Biochemist: The target is a bacterial outer membrane protein beta-barrel domain-containing protein.

Target sequence: MKYNSERKNRTYHNLYFICSCMILVFSLSIQAQQTNLTKNFGIGSQGATPAFGGVSLRYNGLAPVYLQTVGRFILDDENADHMLGAGVSYAIFEHSGKWNQARLYFTLEGGWRYHKTMDTEKVIVETTTLAAGLAFGGELVFSLGGIPLGLNISIGQGIGRDITSTQSMGIAGVYVGAGIHAYF

Starting minibinder sequence: DIEFFLAFLDIFEPLLEKELERAKEAHKNEKSKVRKQYYGDDIGVVAAALGALKALQAIARALYN

Here is the predicted structure of the unmutated complex.
């Protein structure tokens, strides 16, 4: 392997490497099937940009299509911070070993966030965010104390809008997701 | 094979590191209090993703041995 110059010269080297790895991993996984961690339901915690995070529920019973929803509802005397999201993932690779299960997938997710706060001048500031993202991700499921646990990460592209009482602003950026789920 | 999953995680690492720096810059430059908080939350999510990536690498290496 040539040292470092090929890895640092161009961003397109990473894309080529990703595609090559996906093809190789997919091919090997078809050969090495063993299932002992397959469960249809998951509960856990999931975060995703822009500004999504909370308790997450997953349903895997429609494989290779996986469904997910995430929610957070926070209210106190001065503030509200509510968030609700839903998504669908399509698995492009799945490998099952004795101790683990690995998945690669594309995810489409959308959601809402409502934020209300009152400053010390009694001015109410309310913001609603609508957002959606399309991402590529992976999850490793492994057994811990007999419980299947999954850790996932994803990265992609997101868009959204921030809506206040006076204006509506578009946002765009990188979608990043991460989470942990227990499956049953 | 888990070896290829590990290699794939290595590709994600620089992408997440770049995104963490972008989120920090957006947070620093944002004037709206609400949007600055949202960029702060984004920093947290990206940092958690990097932590999860490193945990996955460690767990996979421990299992691969």
């Amino acid at each position: 392997m040539k040292y470092n110059s090929e890895r640092k010269n161009r961003t397109y080297h990473n894309l080529y490497f990703i595609c090559s790895c996906m093809i190789l991993v997919f091919s090997l996984s078809i050969q090495a099937q063993q299932t002992n961690l397959t469960k249809n339901f998951g509960i856990g915690s999931q975060g995703a940009t822009p500004a999504f995070g909370g308790v997450s529920l997953r349903y895997n019973g429609l494989a290779p299509v996986y469904l997910q929803t995430v929610g957070r509802f926070i209210l106190d005397d001065e503030n509200a911070d509510h968030m609700l999201g839903a998504g669908v993932s399509y698995a492009i690779f799945e490998h099952s070993g004795k101790w683990n299960q690995a998945r690669l997938y594309f995810t489409l997710e959308g959601g809402w966030r409502y934020h209300k706060t009152m400053d010390t001048e009694k001015v109410i500031v309310e913001t609603t965010t609508l957002a959606a993202g399309l991402a590529f991700g992976g999850e490793l499921v492994f057994s811990l104390g007999g419980i299947p646990l999954g850790l996932n990460i994803s990265i992609g592209q997101g868009i959204g809008r921030d809506i206040t009482s006076t204006q509506s602003m578009g946002i765009a950026g990188v979608y990043v997701g991460a989470g942990i789920h227990a499956y049953f | 094979d888990i070896e290829f999953f590990l290699a794939f995680l290595d590709i994600f690492e620089p992408l997440l590191e770049k995104e963490l720096e972008r989120a920090k810059e957006a947070h620093k430059n944002e004037k709206s209090k609400v949007r600055k908080q949202y960029y702060g939350d984004d920093i947290g999510v990206v940092a958690a993703a990097l932590g999860a990536l490193k945990a996955l690498q460690a767990i996979a290496r421990a299992l691969y041995n």

Structural biologist: Every structure and outcome here is predicted by computer, with nothing measured at the bench.

Biochemist: With the starting binder as the baseline, is its V34Q mutant a weaker or stronger partner for the target?

Structural biologist: Far weaker, by prediction. V34, on the binder's second helix, rests against target T127. Glutamine is longer and more polar and may fit there poorly, but the mutant cannot be placed reliably, so its contacts are unknown.

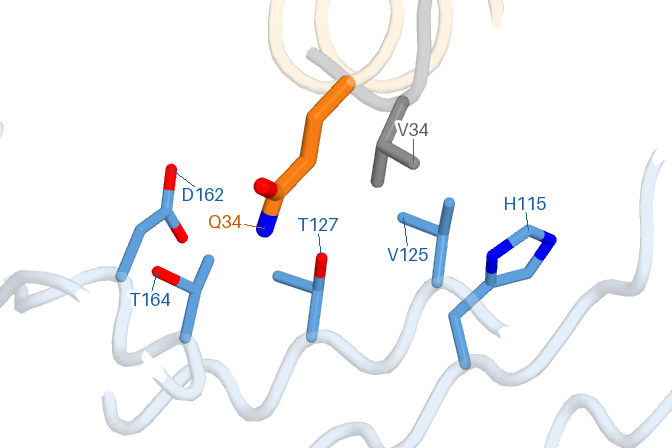
V34Q is overlaid on the baseline pose near target H115, V125 and T127, with the old side chain gray, the new one orange and target residues blue. Each close-up shows one of several predicted models, with close polar atoms joined by dashes; the text goes by what most predictions agree on, which may be fewer bonds.

Biochemist: Would D41A+A49T tighten or loosen the grip?

Structural biologist: Loosen it greatly, the model says. On the second helix, D41 forms a salt bridge with target R113, which alanine cannot do. A49 grazes target I153, V176, G177 and A178, where branched threonine might be crowded. The mutant's position is uncertain, and this pair alone cannot separate the effects.

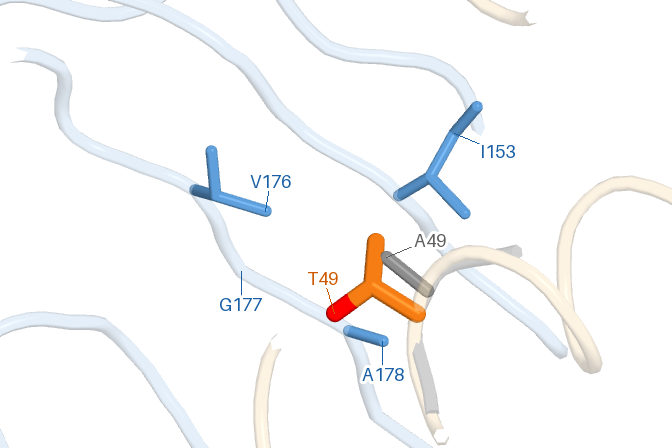
A49T is shown beside target I153, V176, G177 and A178.

Biochemist: Rank R35M against the baseline: which binds more strongly?

Structural biologist: The baseline is predicted to. R35, on the second helix, lies against target D162 and pairs with its charge. Methionine is long but neutral, so losing that salt bridge is a plausible cause, though no dependable complex emerges to confirm it.

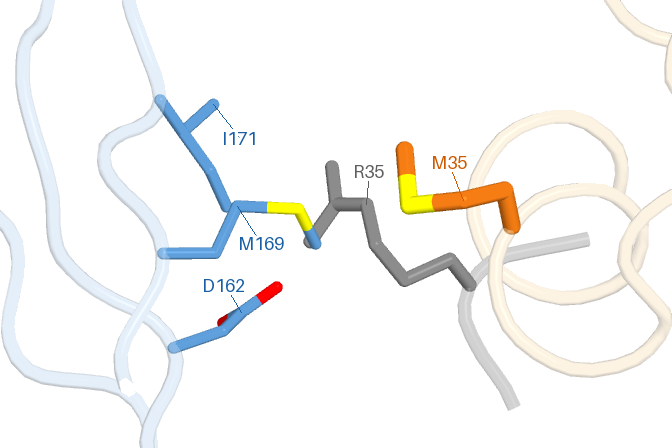
R35M appears with target D162, M169 and I171.

Biochemist: Is binding lost with F4I+E19K?

Structural biologist: Yes, predicted binding declines. On the first helix, F4 has no lasting target contact, while E19 leans on target V174. One swap removes a ring and the other reverses a charge. With the mutant's placement unresolved, I cannot say which matters.

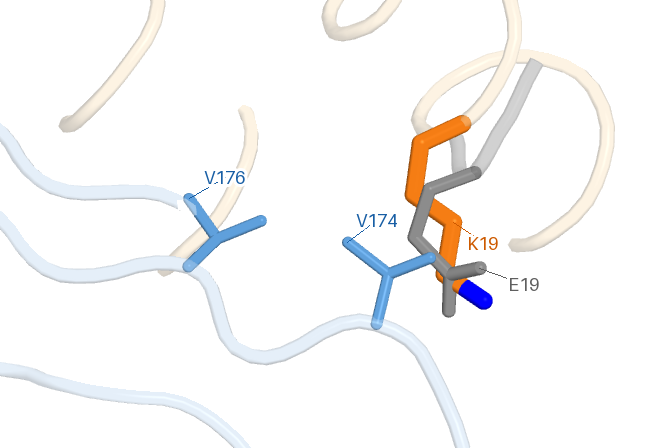
E19K is drawn next to target V174 and V176.

Biochemist: Does L9W+L16T make a weaker or stronger partner?

Structural biologist: A much weaker one, as modelled. In the first helix, L9 brushes target I153 and L16 sits against target V176. Tryptophan may be too bulky, or threonine too short and polar for that greasy surface. Both are guesses without a trustworthy mutant structure.

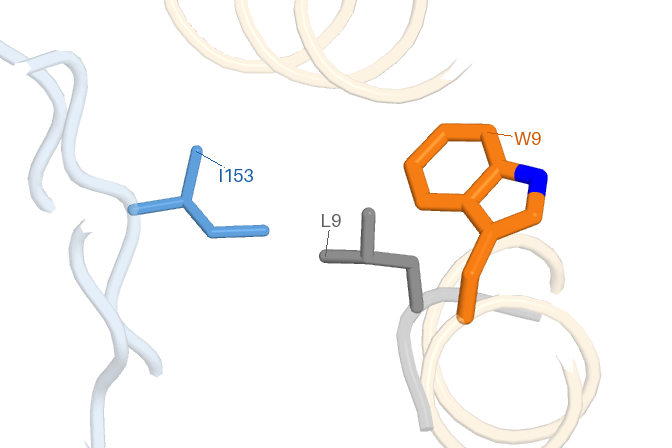
L9W is overlaid on the baseline pose beside target I153.

Biochemist: Would A49T alone tighten or loosen the hold?

Structural biologist: Loosen it, in the prediction. The new contacts are uncertain, but alanine's light touch on the target strand from V176 to A178 may leave little room for more. The drop is smaller than with D41A+A49T, suggesting that D41A adds its own cost there.

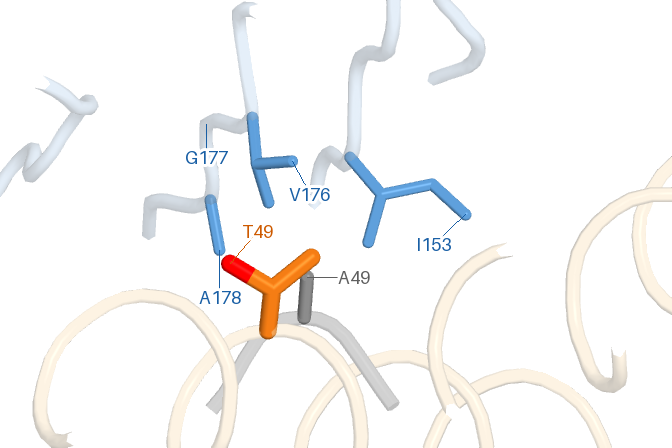
A49T is pictured among target I153, V176, G177 and A178.

Biochemist: Which binds more strongly, A7Q+E19M or the baseline?

Structural biologist: The baseline, by calculation. A7, on the first helix, makes no consistent target contact, and the model cannot settle whether M19 keeps E19's contact with target V174. Both mutants replacing E19 fall behind, but each carries another swap, so the glutamate's importance is unproven.

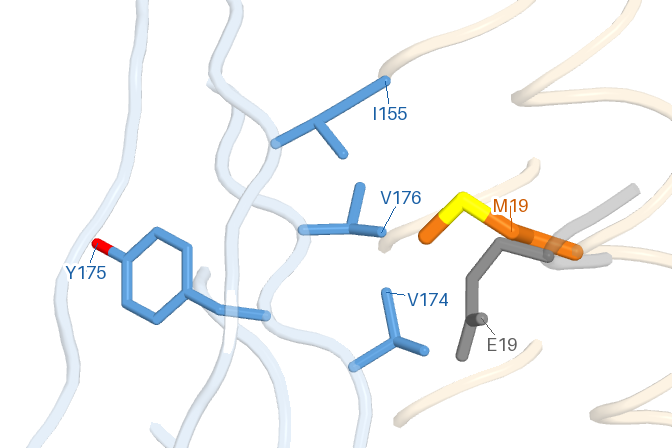
E19M is shown with target I155, V174, Y175 and V176.

Biochemist: Is binding lost with V34M?

Structural biologist: Yes, it is expected to decline, though less than with V34Q. Again there is no reliable placement. I infer that the spot beside target T127 suits compact valine, and tolerates a long nonpolar side chain better than a long polar one.

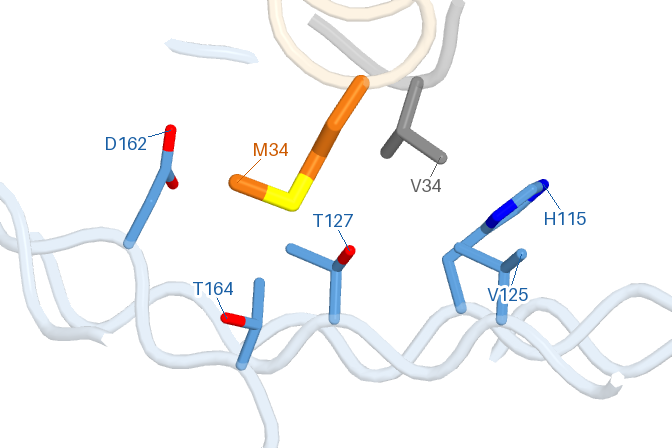
V34M is overlaid on the baseline pose near target H115, V125 and T127.

Biochemist: Is F4Y+D41A a weaker or stronger partner?

Structural biologist: Weaker, the prediction suggests. Tyrosine adds a hydroxyl to a ring with no regular target partner, while alanine removes the charge that pairs with target R113. That lost salt bridge fits the earlier D41A comparison, but the complex is poorly defined and F4Y could contribute.

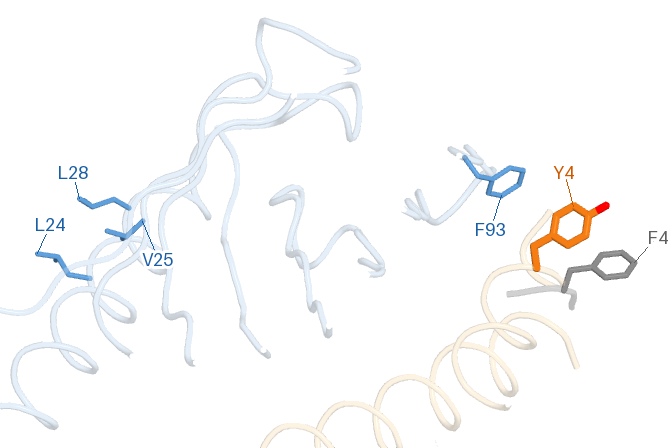
F4Y appears alongside target L24, V25, L28 and F93.

Biochemist: Would F4P+L53T tighten or loosen the grip?

Structural biologist: Tighten it greatly, as modelled, so this becomes the baseline. Unlike F4, P4 settles against target F93, and binder I2 gains contact with target H95. Proline is often tolerated in a helix's first turn and may help seat this end. On the second helix, T53 touches target I153 as leucine does. The new contacts lie near the proline, but neither swap is tested alone.

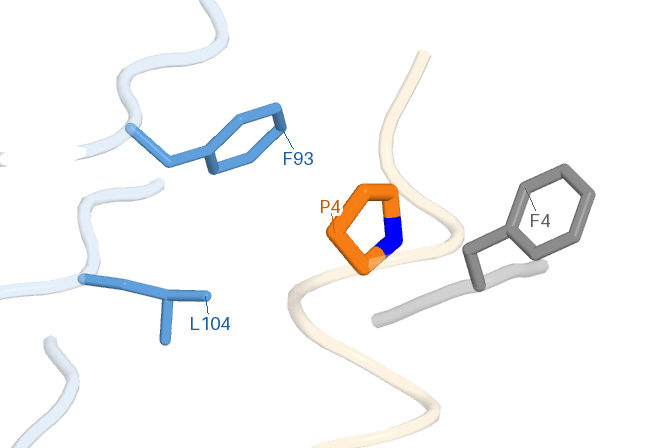
F4P is shown near target F93 and L104, with the old binder overlaid on the new pose.

Biochemist: How does Y38F+Y64N rank against that baseline?

Structural biologist: The mutant is predicted to bind more strongly, and both second-helix swaps carry forward. F38 keeps tyrosine's contacts with target R113 and H115 while trading target A51 for T127, so the hydroxyl seems dispensable. Position 64 has no stable target contact either way. Binder L9 and V34 also gain packing against target I153 and V125, respectively. The ring may sit better, though Y64N could help indirectly.

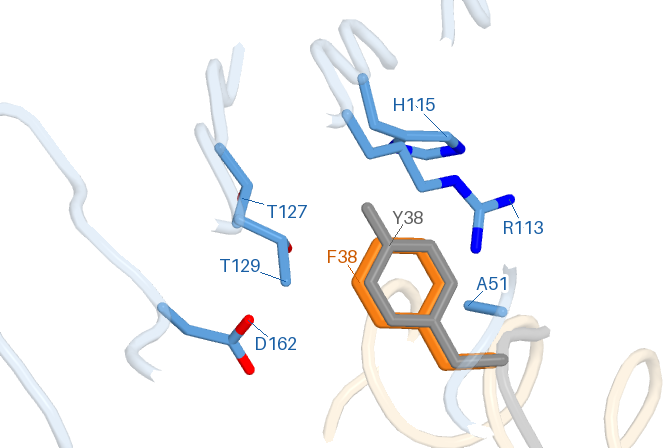
Y38F is drawn with target A51, R113, H115 and T127.

Biochemist: Is binding lost with L9R+L56E?

Structural biologist: No, predicted binding is about preserved, and the baseline stays. R9 retains the contact with target I153 and hydrogen-bonds to the backbone of target G138. On the second helix, E56 still lies against target L140 and L151, adding a hydrogen bond to the L140 backbone. Their carbon stems apparently stand in for leucine. However, binder F8 loses target G137, G138 and I153, which may offset the gains.

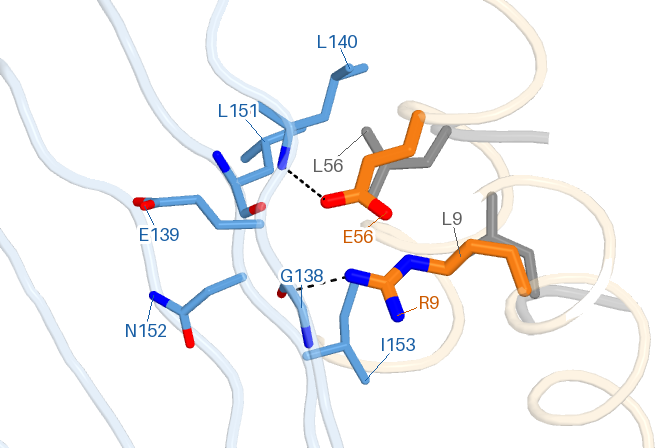
L9R and L56E appear with target G138, L140, L151 and I153.

Biochemist: Would L56M tighten or loosen the hold?

Structural biologist: Tighten it, by prediction, and it joins the baseline. Methionine keeps leucine's contacts with target L140 and L151 and also reaches N152 and I153. Its flexible, nonpolar chain probably follows these strands more closely. Nearby, binder I59 gains target F142 and binder A60 gains target L140, although binder A52 loses target L151.

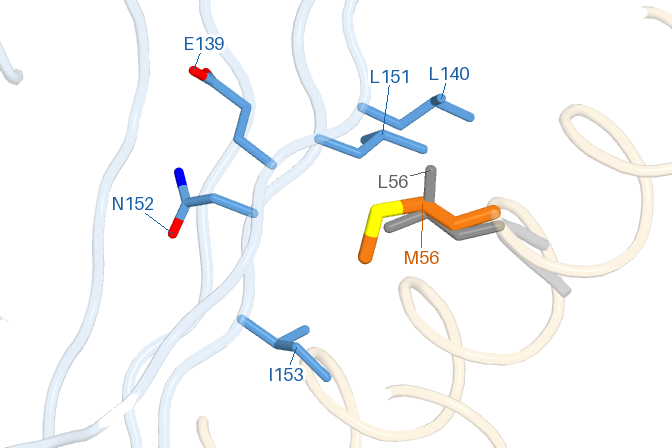
L56M is shown by target L140, L151, N152 and I153, with the old binder overlaid on the new pose.

Biochemist: Rank V45W+A48R against the baseline: which is stronger?

Structural biologist: The baseline has the stronger computed binding and is kept. On the second helix, V45 nestles against target G47, A48, T49 and V176, whereas tryptophan keeps only G47 and T49. Binder position 48 merely skims target A178 either way. The salt bridge from binder D41 to target R113 disappears, as does the hydrogen bond from binder Q37 to target H115. Bulk from either swap may be shifting the helix.

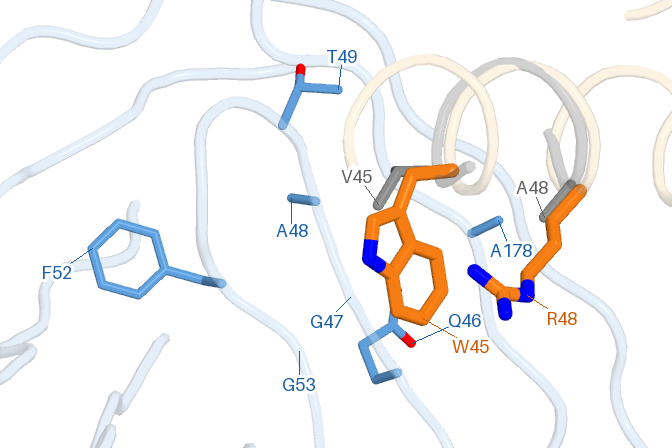
V45W and A48R are pictured with target G47, T49 and A178.

Biochemist: Is binding lost with F12A+A60I?

Structural biologist: No, the model predicts a gain, and both swaps enter the baseline. I60 keeps alanine's contact with target L140 and extends to the target's loop residue W99, which binder I59 now meets too. On the first helix, F12 lies against target F136 and I155, while A12 only brushes I153 and I155. The added hydrophobic contact may outweigh that loss, or removing the ring may itself ease the fit.

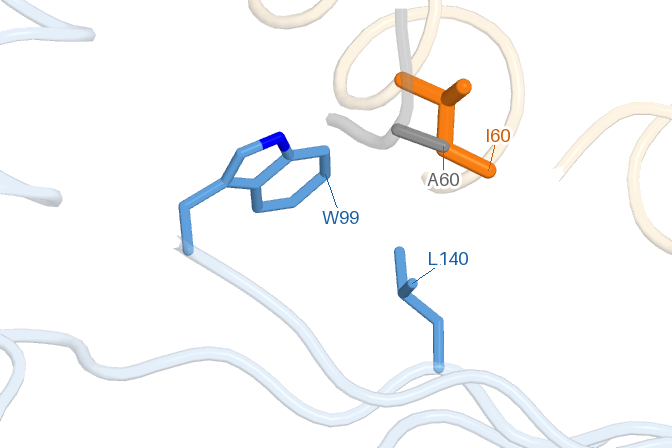
A60I is drawn beside target W99 and L140.

Biochemist: Is D1S+L63Q a weaker or stronger partner?

Structural biologist: Apparently neither, as computed, so the baseline stands. At the binder's tip, the D1 backbone hydrogen-bonds to target H95, while S1 only grazes target F93 and H95. Near the second helix's end, L63 touches target S27, I30 and W99, and glutamine retains only W99. These losses do not explain the even result, though they may be too peripheral to matter.

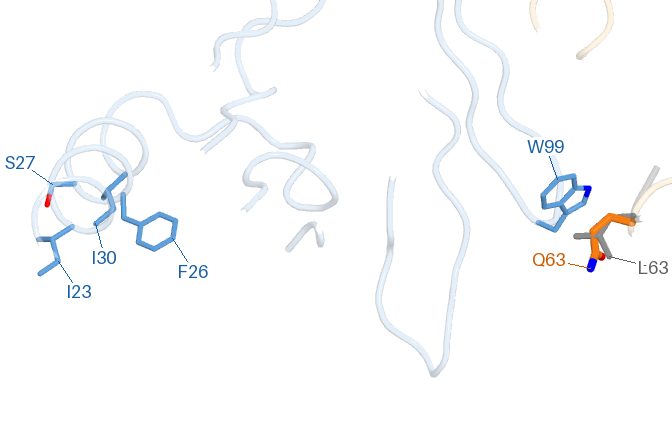
L63Q appears with target S27, I30 and W99.

Biochemist: Which design ranks highest overall?

Structural biologist: The one carrying F4P+F12A+Y38F+L53T+L56M+A60I+Y64N. It is predicted to bind far better than the start, with a confidently modelled interface.

Its sequence is: DIEPFLAFLDIAEPLLEKELERAKEAHKNEKSKVRKQFYGDDIGVVAAALGATKAMQAIIRALNN

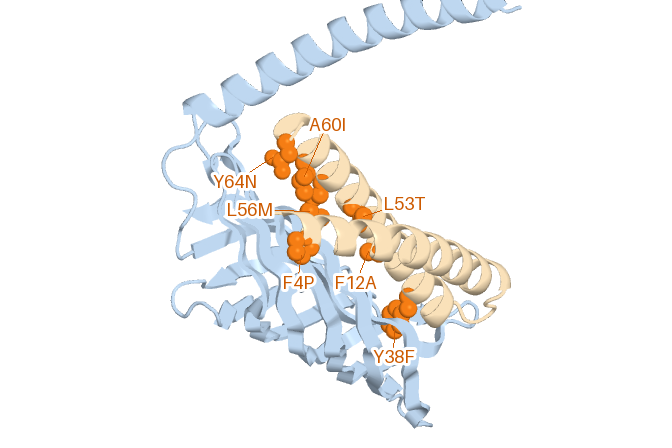
The whole final complex shows the target in pale blue and the binder in pale orange, with side chains that differ from the start as orange spheres.

Biochemist: What does this target want from a binder?

Structural biologist: The predictions favor a largely nonpolar face laid across its strands. On the binder's first helix, aromatic F5 and F8 cover the region around target L104, F136 and L140, while binder L9, L15 and L16 meet target I153, I155 and V176. On the second, they favor compact residues at 34, 45 and 49, an aromatic ring at 38 against target R113 and H115, and an acid at 41 for R113. Arginine beats methionine at 35 in the starting design, although its salt bridge is not among the final contacts.

Flexible methionine at 56 is the one gain traced to a single swap. Proline at 4 by target F93 and isoleucine at 60 by target W99 also look favorable, but only as tested, alongside T53 and A12 respectively.

The predictions argue against lengthening 34, putting threonine at 49, removing the charge at 41 or enlarging 45 and 48 together. They also suggest caution with L9W+L16T and with replacing E19. Charges at 9 and 56 together are tolerated, but their added hydrogen bonds bring no net gain in predicted binding.